Client: The target is the putative integrase/recombinase y4gC from Sinorhizobium fredii.

Target sequence: MPSILERDQIAAVLVSASRDKTPAGLRDHAILQLLATYGLRSGEIRNMRIEDIDWRTETIRVRHSKTQAYTLLPLTEPVGEAILVYLRSGRPATDARELFVRTRAPYRKLDKLYSMVRRRLRDAGVKPRGKRGPHIFRHARATELLRAAVPQKIIGELLGHRSIASTAPYLKLATEDLRAIALDLPGTEVSA

Starting minibinder sequence: SLRRKLDEGERSFYELGLSEELVERVAREDPEARREVDRKLASGTEEAAFYAWLYLVQLLGPEKVELALEAARRFAAR

The two are predicted to dock like this:
């Protein structure tokens, strides 16, 4: 039986991770927000750079390693706030260009996300059957979009199955589609 | 909100005495300008300096990311 995270399970993971205020906790929470919101692949998160977050236009550039293509996604408030808290209070001083780095020396990009995701699921009491890595968030996001009757072509574009150039029309359309279905995303109402 | 905090970063940038002209000198790798940016960021509260730094990074743009990372390293060492 395939393992699919439900909204309340995703919310529980995000809440549980948000309680860990150590540098690693702040980093992991930001990564989990990205996984839950966008369904990114492990490599897309591990290769994300500080400059890929455009705070002025409120967009994220997601690079696809296989095709040299990238996707522009809207920066949602919960994702943006989680990244800011990590940058301000959790990210160590380092020459690394990647946004997410180890919190113990050497402070370079992360090799894997699997163990972290598995641990955060466990800490939240979320025990999906089968694999417990980052990909289960991608499957859950795809399932959620299908349940909301989002056209399969749009789902493919949002999850990076096709290259989406940095054109304003594509960004604007993707943003409106995400807003139309983002009202019930777990953990989106994190308040100060 | 996130947008309010980012807008306040622009205000903090100018209140700390930074300017677009100073940023242009940093982009041209003027070491005196870089030291002046570091001093001005250090003169503010941690929160004001952080959001002003974020605004500075946006002004420098992606092709100058190494300069932005150097400024972040000096900020993080506070």
């Amino acid at each position: 039986m395939p393992s699919i995270l439900e909204r309340d399970q995703i919310a529980a993971v995000l809440v549980s991770a948000s309680r860990d205020k150590t540098p690693a906790g702040l980093r992991d929470h930001a990564i989990l927000q990205l996984l839950a919101t966008y369904g990114l692949r492990s490599g897309e998160i591990r290769n994300m750079r500080i400059e890929d977050i455009d705070w002025r236009t409120e967009t994220i550039r997601v690079r696809h390693s296989k095709t040299q293509a990238y996707t522009l996604l809207p920066l949602t408030e919960p994702v943006g706030e989680a990244i800011l808290v990590y940058l301000r209070s959790g990210r160590p001083a380092t020459d690394a260009r990647e946004l997410f780095v180890r919190t113990r020396a050497p402070y370079r990009k992360l090799d894997k996300l699997y163990s972290m995701v598995r641990r955060r699921l466990r800490d939240a009491g979320v025990k999906p059957r089968g694999k417990r890595g980052p990909h289960i968030f991608r499957h859950a996001r795809a399932t959620e979009l299908l349940r909301a009757a989002v056209p399969q072509k749009i789902i493919g574009e949002l999850l990076g199955h096709r290259s989406i150039a940095s054109t304003a029309p594509y960004l604007k359309l993707a943003t409106e589609d995400l807003r139309a279905i983002a009202l019930d995303l777990p953990g989106t109402e994190v308040s100060a | 909100s996130l947008r309010r905090k980012l807008d306040e970063g622009e205000r903090s940038f100018y209140e700390l005495g930074l300017s677009e002209e100073l940023v242009e000198r940093v982009a041209r790798e003027d070491p005196e300008a870089r030291r002046e940016v570091d001093r001005k960021l250090a003169s503010g509260t941690e929160e004001a300096a952080f959001y002003a730094w974020l605004y500075l990074v946006q002004l420098l743009g992606p092709e100058k990311v190494e300069l932005a990372l150097e400024a972040a390293r000096r900020f993080a060492a506070r």

Consultant: Every structure and binding outcome here comes from a prediction, not a measurement.

Client: Does Tyr51Leu make the binder stick better to the target?

Consultant: No, predicted binding stays roughly where it was. Tyr51, on the binder's fourth helix, only grazes the target's Leu84 and Arg88, and the leucine cannot be placed with confidence. The tyrosine ring seems to contribute little. The starting design remains the running best.

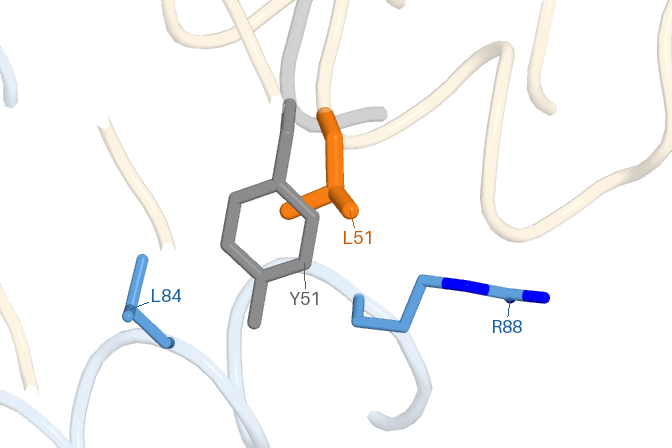
Tyr51Leu, with the old side chain in gray, the new one in orange, and target residues Leu84 and Arg88 in blue. Dashes in these pictures mark polar contacts in a single prediction; only those that persist from model to model count as bonds in the text.

Client: After Ala72Trp, does the binder attach better than before?

Consultant: Yes, it is predicted to attach far better. Ala72, on the binder's fifth helix, has no consistent contact with the target, whereas tryptophan rests against Ala93 in a target loop. The large ring probably spans a gap that a methyl group cannot, burying more surface. Nearby, binder Leu69 gains contact with target Asp95. At the target's Arg88, binder Glu47 gains a salt bridge while binder Glu46 loses its packing. Trp72 is carried forward.

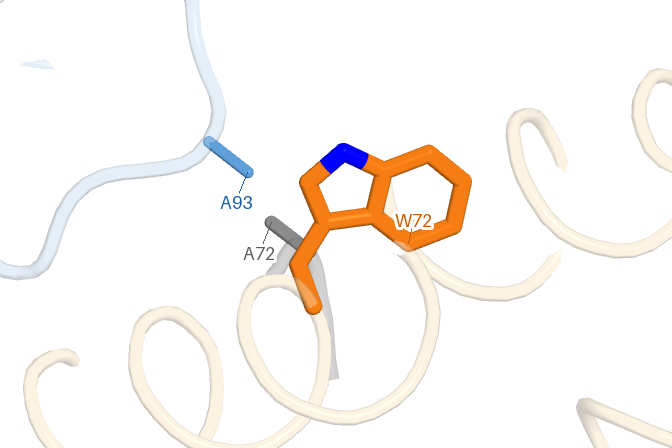
Ala72Trp beside target residue Ala93.

Client: If Leu6Tyr goes into the binder, is the complex more or less stable?

Consultant: About equally stable, as modelled. Leu6, on the binder's first helix, lies against target Trp55. Tyrosine keeps that contact and adds packing and a hydrogen bond with target Arg56. Contacts also form elsewhere with the target's Glu51, Asp54 and Glu81, but binder Leu2 and Leu54 come away from Trp55, and binder Arg3 loses its hydrogen bond to the Arg56 backbone. The gains and losses may cancel, and the running best keeps its leucine in this round.

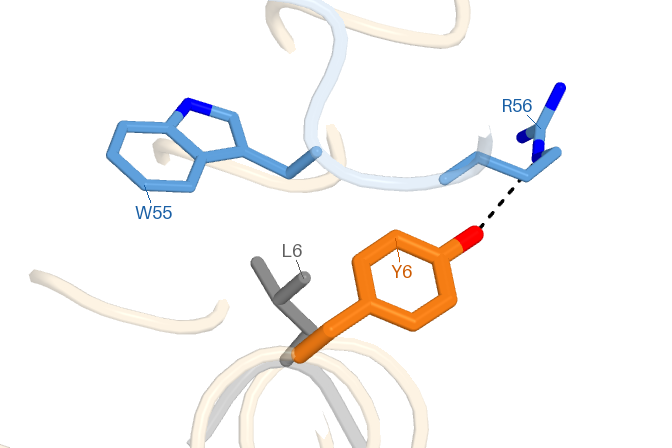
Leu6Tyr with target residues Trp55 and Arg56.

Client: What is the expected binding outcome of Arg73Val?

Consultant: Probably slightly improved binding. Arg73, on the binder's fifth helix, touches target Asp95 and forms a salt bridge with it. Valine gives up the charge pair but touches both Asp95 and its neighbor Thr94. Exposed salt bridges often yield little because water competes for both partners, so a compact side chain may suit this loop a little better. Val73 joins the running best.

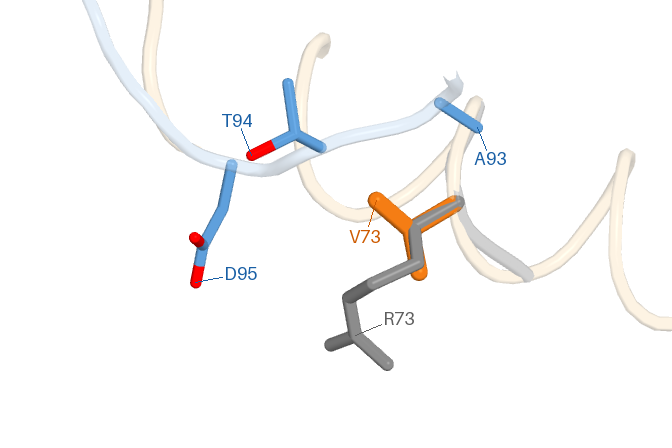
Arg73Val with target residues Ala93, Thr94 and Asp95.

Client: With Val73 in place, does Leu6Tyr make the binder stick better?

Consultant: Yes, it slightly improves predicted binding. Here the leucine already reaches target Trp55 and Arg56, and tyrosine meets the same pair. An aromatic ring may fit their flat side-chain groups more closely, but the contacts do not explain why the change helps now when it made little difference before. Tyr6 is kept.

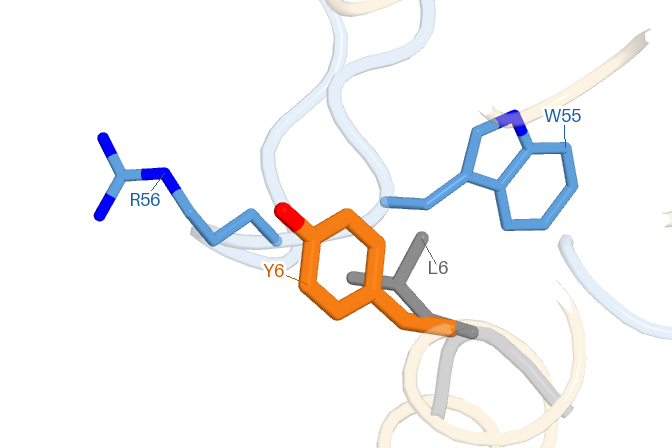
Leu6Tyr in the Val73 binder, with target residues Trp55 and Arg56.

Client: Does the binder attach better after Tyr6Trp?

Consultant: No, it is expected to attach about as before. Tryptophan lies against the same target residues, Trp55 and Arg56. Binder Arg3 gains a hydrogen bond to the Arg56 backbone, while binder Glu66 loses its salt bridge to target Arg97. The larger ring finds no new partner, which suggests tyrosine already covers the useful surface. Tyr6 stays.

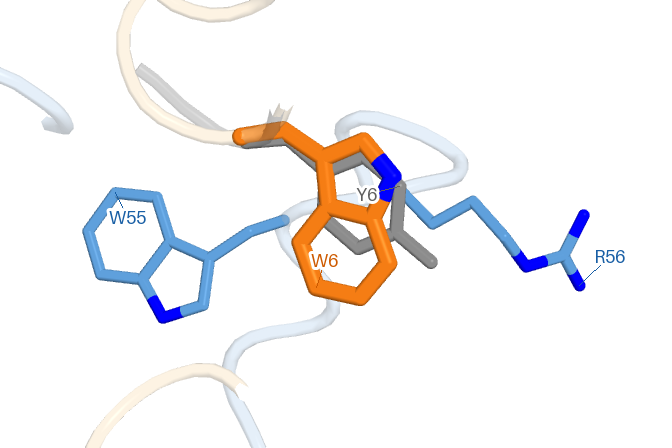
Tyr6Trp next to target residues Trp55 and Arg56.

Client: Would Glu66Gly leave the complex more or less stable?

Consultant: About equally stable in the prediction. Glu66, on the binder's fifth helix, rests against target Arg97 and pairs with its charge. Glycine makes no lasting contact, and binder Phe50 also loses touch with target Leu84. The salt bridge appears dispensable, but removing it brings no advantage, so the running best is unchanged.

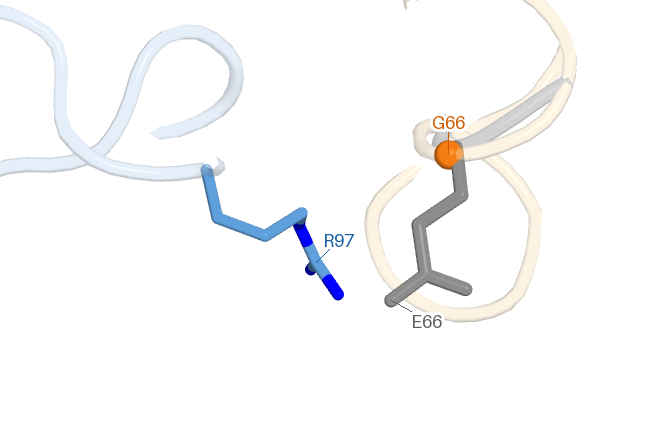
Glu66Gly with target residue Arg97.

Client: What should I expect from Gln58Arg?

Consultant: Probably greatly diminished binding. Gln58, on the binder's fourth helix, sits against target Trp55, as does the arginine. The contacts of the first helix shift, however. Binder Leu2 leaves target Glu58 and Leu75, binder Lys5 leaves target Leu84, and binder Ser1 and Leu2 form backbone hydrogen bonds to target Glu81. A longer, charged side chain may be unable to fit beside Trp55 without changing how the binder sits. The binder keeps Gln58.

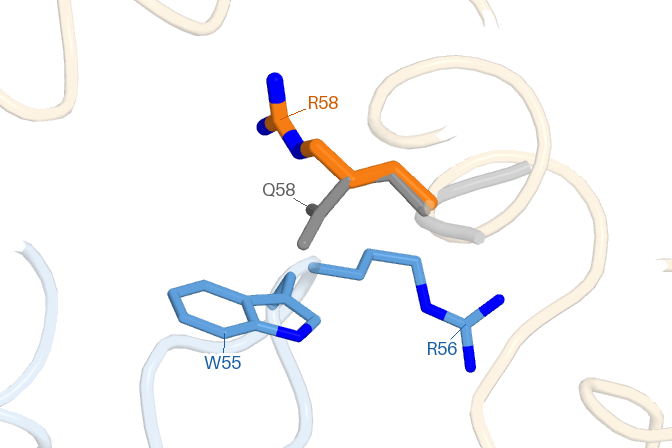
Gln58Arg, with the old binder laid onto the new pose, beside target residues Trp55 and Arg56.

Client: Does Gly9Met help the binder stick to the target?

Consultant: Yes, it improves predicted binding. Gly9, on the binder's first helix, has no side chain and no stable contact, while methionine reaches target Trp55. Binder Arg3 also gains a hydrogen bond to the backbone of target Arg56. A flexible, nonpolar chain can mold itself to an indole ring, and methionine favors a helix more than glycine does, so both effects may contribute. Met9 enters the running best.

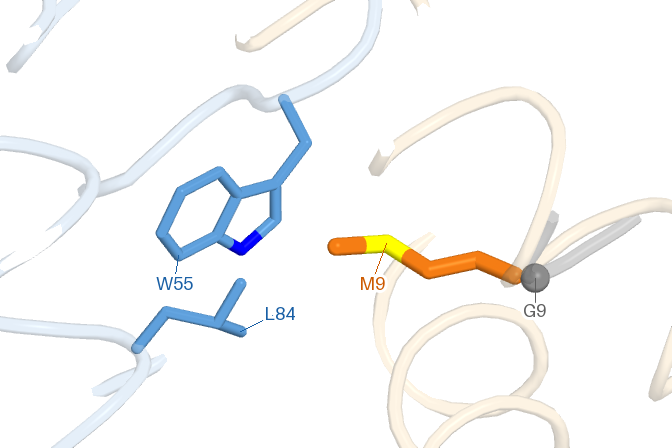
Gly9Met with target residues Trp55 and Leu84.

Client: After Met9Arg, is the attachment better than before?

Consultant: No, the binder is predicted to attach far less well. Arginine still touches target Trp55, but binder Gln58 loses both its packing against that residue and its hydrogen bond to the Trp55 backbone. Binder Val65 also parts from target Glu51. New contacts from the binder's Leu2, Arg3 and Lys5 apparently do not compensate. One plausible cause is the cost of partly burying a positive charge beside Trp55, whose neighbor Arg56 is also positive. Met9 stays.

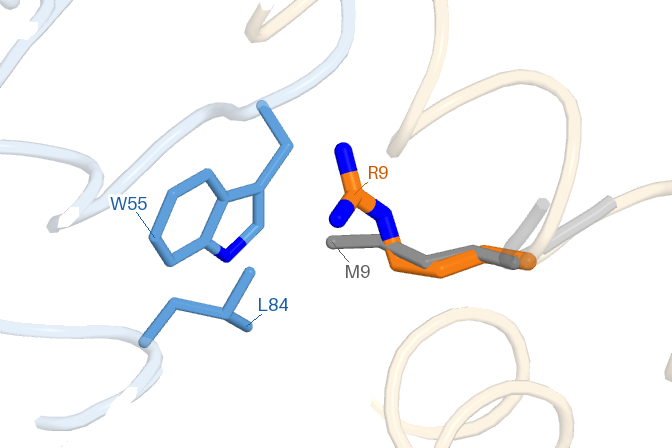
Met9Arg beside target residues Trp55 and Leu84.

Client: With Leu2Ala, would the complex be more or less stable?

Consultant: Its computed stability is about the same. Leu2, at the start of the binder's first helix, touches the target's Glu58, Leu75, Glu77 and Gly80. Alanine touches target Trp55 and Glu58 instead. Binder Ser1 and Arg3 gain backbone hydrogen bonds to target Glu77 and Glu58, respectively, which may offset the lost packing. Binder Gln58 loses its Trp55 contacts here too, so that loss alone is unlikely to explain the previous round. The running best retains Leu2.

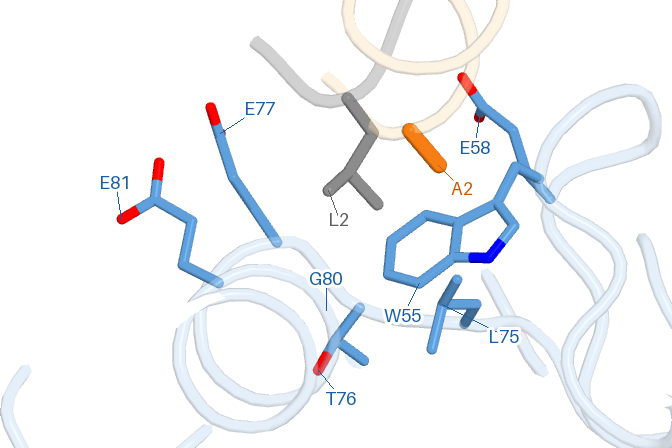
Leu2Ala among target residues Trp55, Glu58, Leu75, Thr76, Glu77, Gly80 and Glu81.

Client: What is the expected outcome of Glu66Gln?

Consultant: Probably unchanged binding. The glutamate's packing and salt bridge with target Arg97 give way to a hydrogen bond from glutamine to the backbone of target Asp95. Binder Val57 picks up target Ile50, while binder Pro62 loses target Glu51. Together with the glycine variant, this suggests that binder position 66 does not need a negative charge. The change is not carried forward.

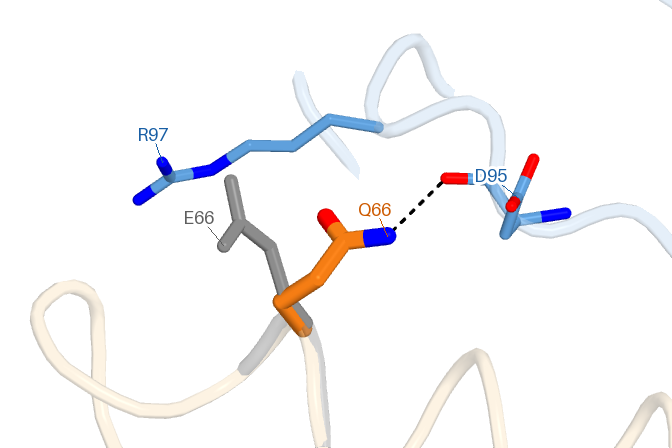
Glu66Gln with target residues Asp95 and Arg97.

Client: Does Ser1Met make the binder stick better?

Consultant: No, modelled binding stays about level. Ser1, at the binder's amino terminus, only brushes target Glu77 and Glu81. Methionine forms a hydrogen bond to Glu77 through its backbone, which needs no particular side chain. Small shifts elsewhere include binder Val73 meeting target Ala93 and binder Val65 leaving target Glu51. The added nonpolar bulk seems to find no use, and Ser1 remains.

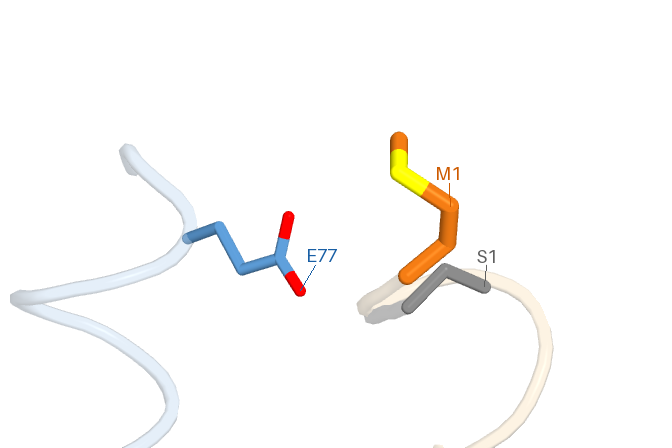
Ser1Met next to target residue Glu77.

Client: Does the binder attach better with Val65Gln?

Consultant: No, the prediction has it attaching about as before. Val65, on the binder's fifth helix, lies against target Glu51 and Arg97, and glutamine keeps both partners without adding a hydrogen bond. Among the surrounding shifts, binder Val57 replaces binder Pro62 against Glu51. This charged patch seems to accept either a small nonpolar or a longer polar side chain. The running best keeps Val65.

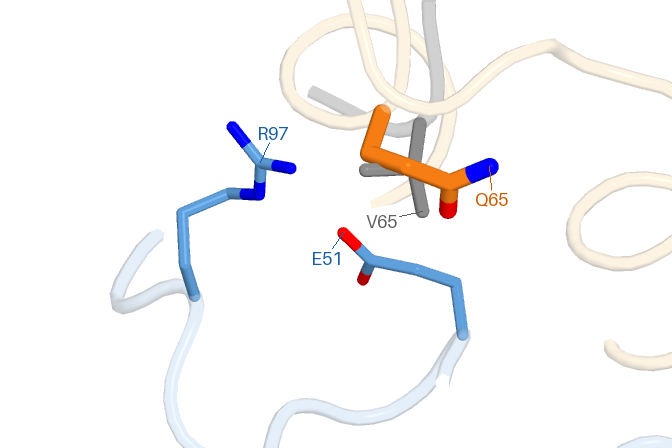
Val65Gln with target residues Glu51 and Arg97.

Client: Which design is best overall?

Consultant: The one carrying Leu6Tyr/Gly9Met/Ala72Trp/Arg73Val. It is predicted to bind far better than the starting design, and its interface is modelled with confidence.

Its sequence is: SLRRKYDEMERSFYELGLSEELVERVAREDPEARREVDRKLASGTEEAAFYAWLYLVQLLGPEKVELALEAWVRFAAR

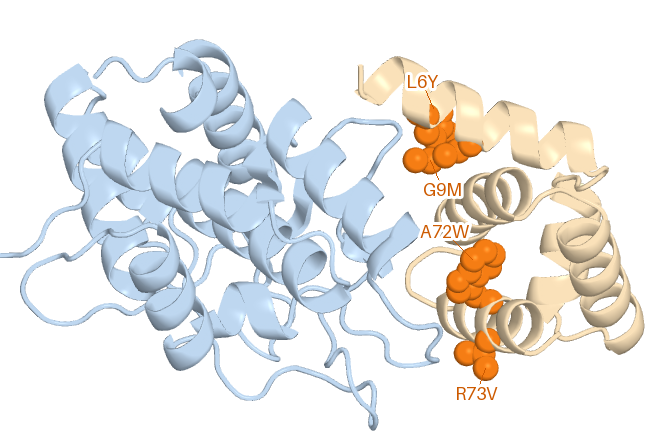
The whole final complex, with the target in pale blue, the binder in pale orange, and the Leu6Tyr/Gly9Met/Ala72Trp/Arg73Val side chains as orange spheres.

Client: What does this target want from a binder?

Consultant: The predictions favor uncharged packing at two target loops. At the target's Ala93 to Asp95, they favor a large aromatic side chain at binder position 72, the biggest gain, and slightly prefer compact valine to arginine at 73. Around target Trp55, they favor flexible, nonpolar methionine at binder position 9 and neutral glutamine at 58, which hydrogen bonds to target Asp54 and the Trp55 backbone. Tyrosine at binder position 6 offers at most a slight edge, and tryptophan there adds nothing further.

Binder Phe50 also lies against the target's Leu84, Leu87 and Arg88, though no variant tests its importance. Binder positions 1, 2, 51, 65 and 66 tolerate the changes tried, and the salt bridges from 66 and 73 appear expendable. The thing to avoid is arginine at binder position 9 or 58, where it meets target Trp55 and predicted binding falls sharply.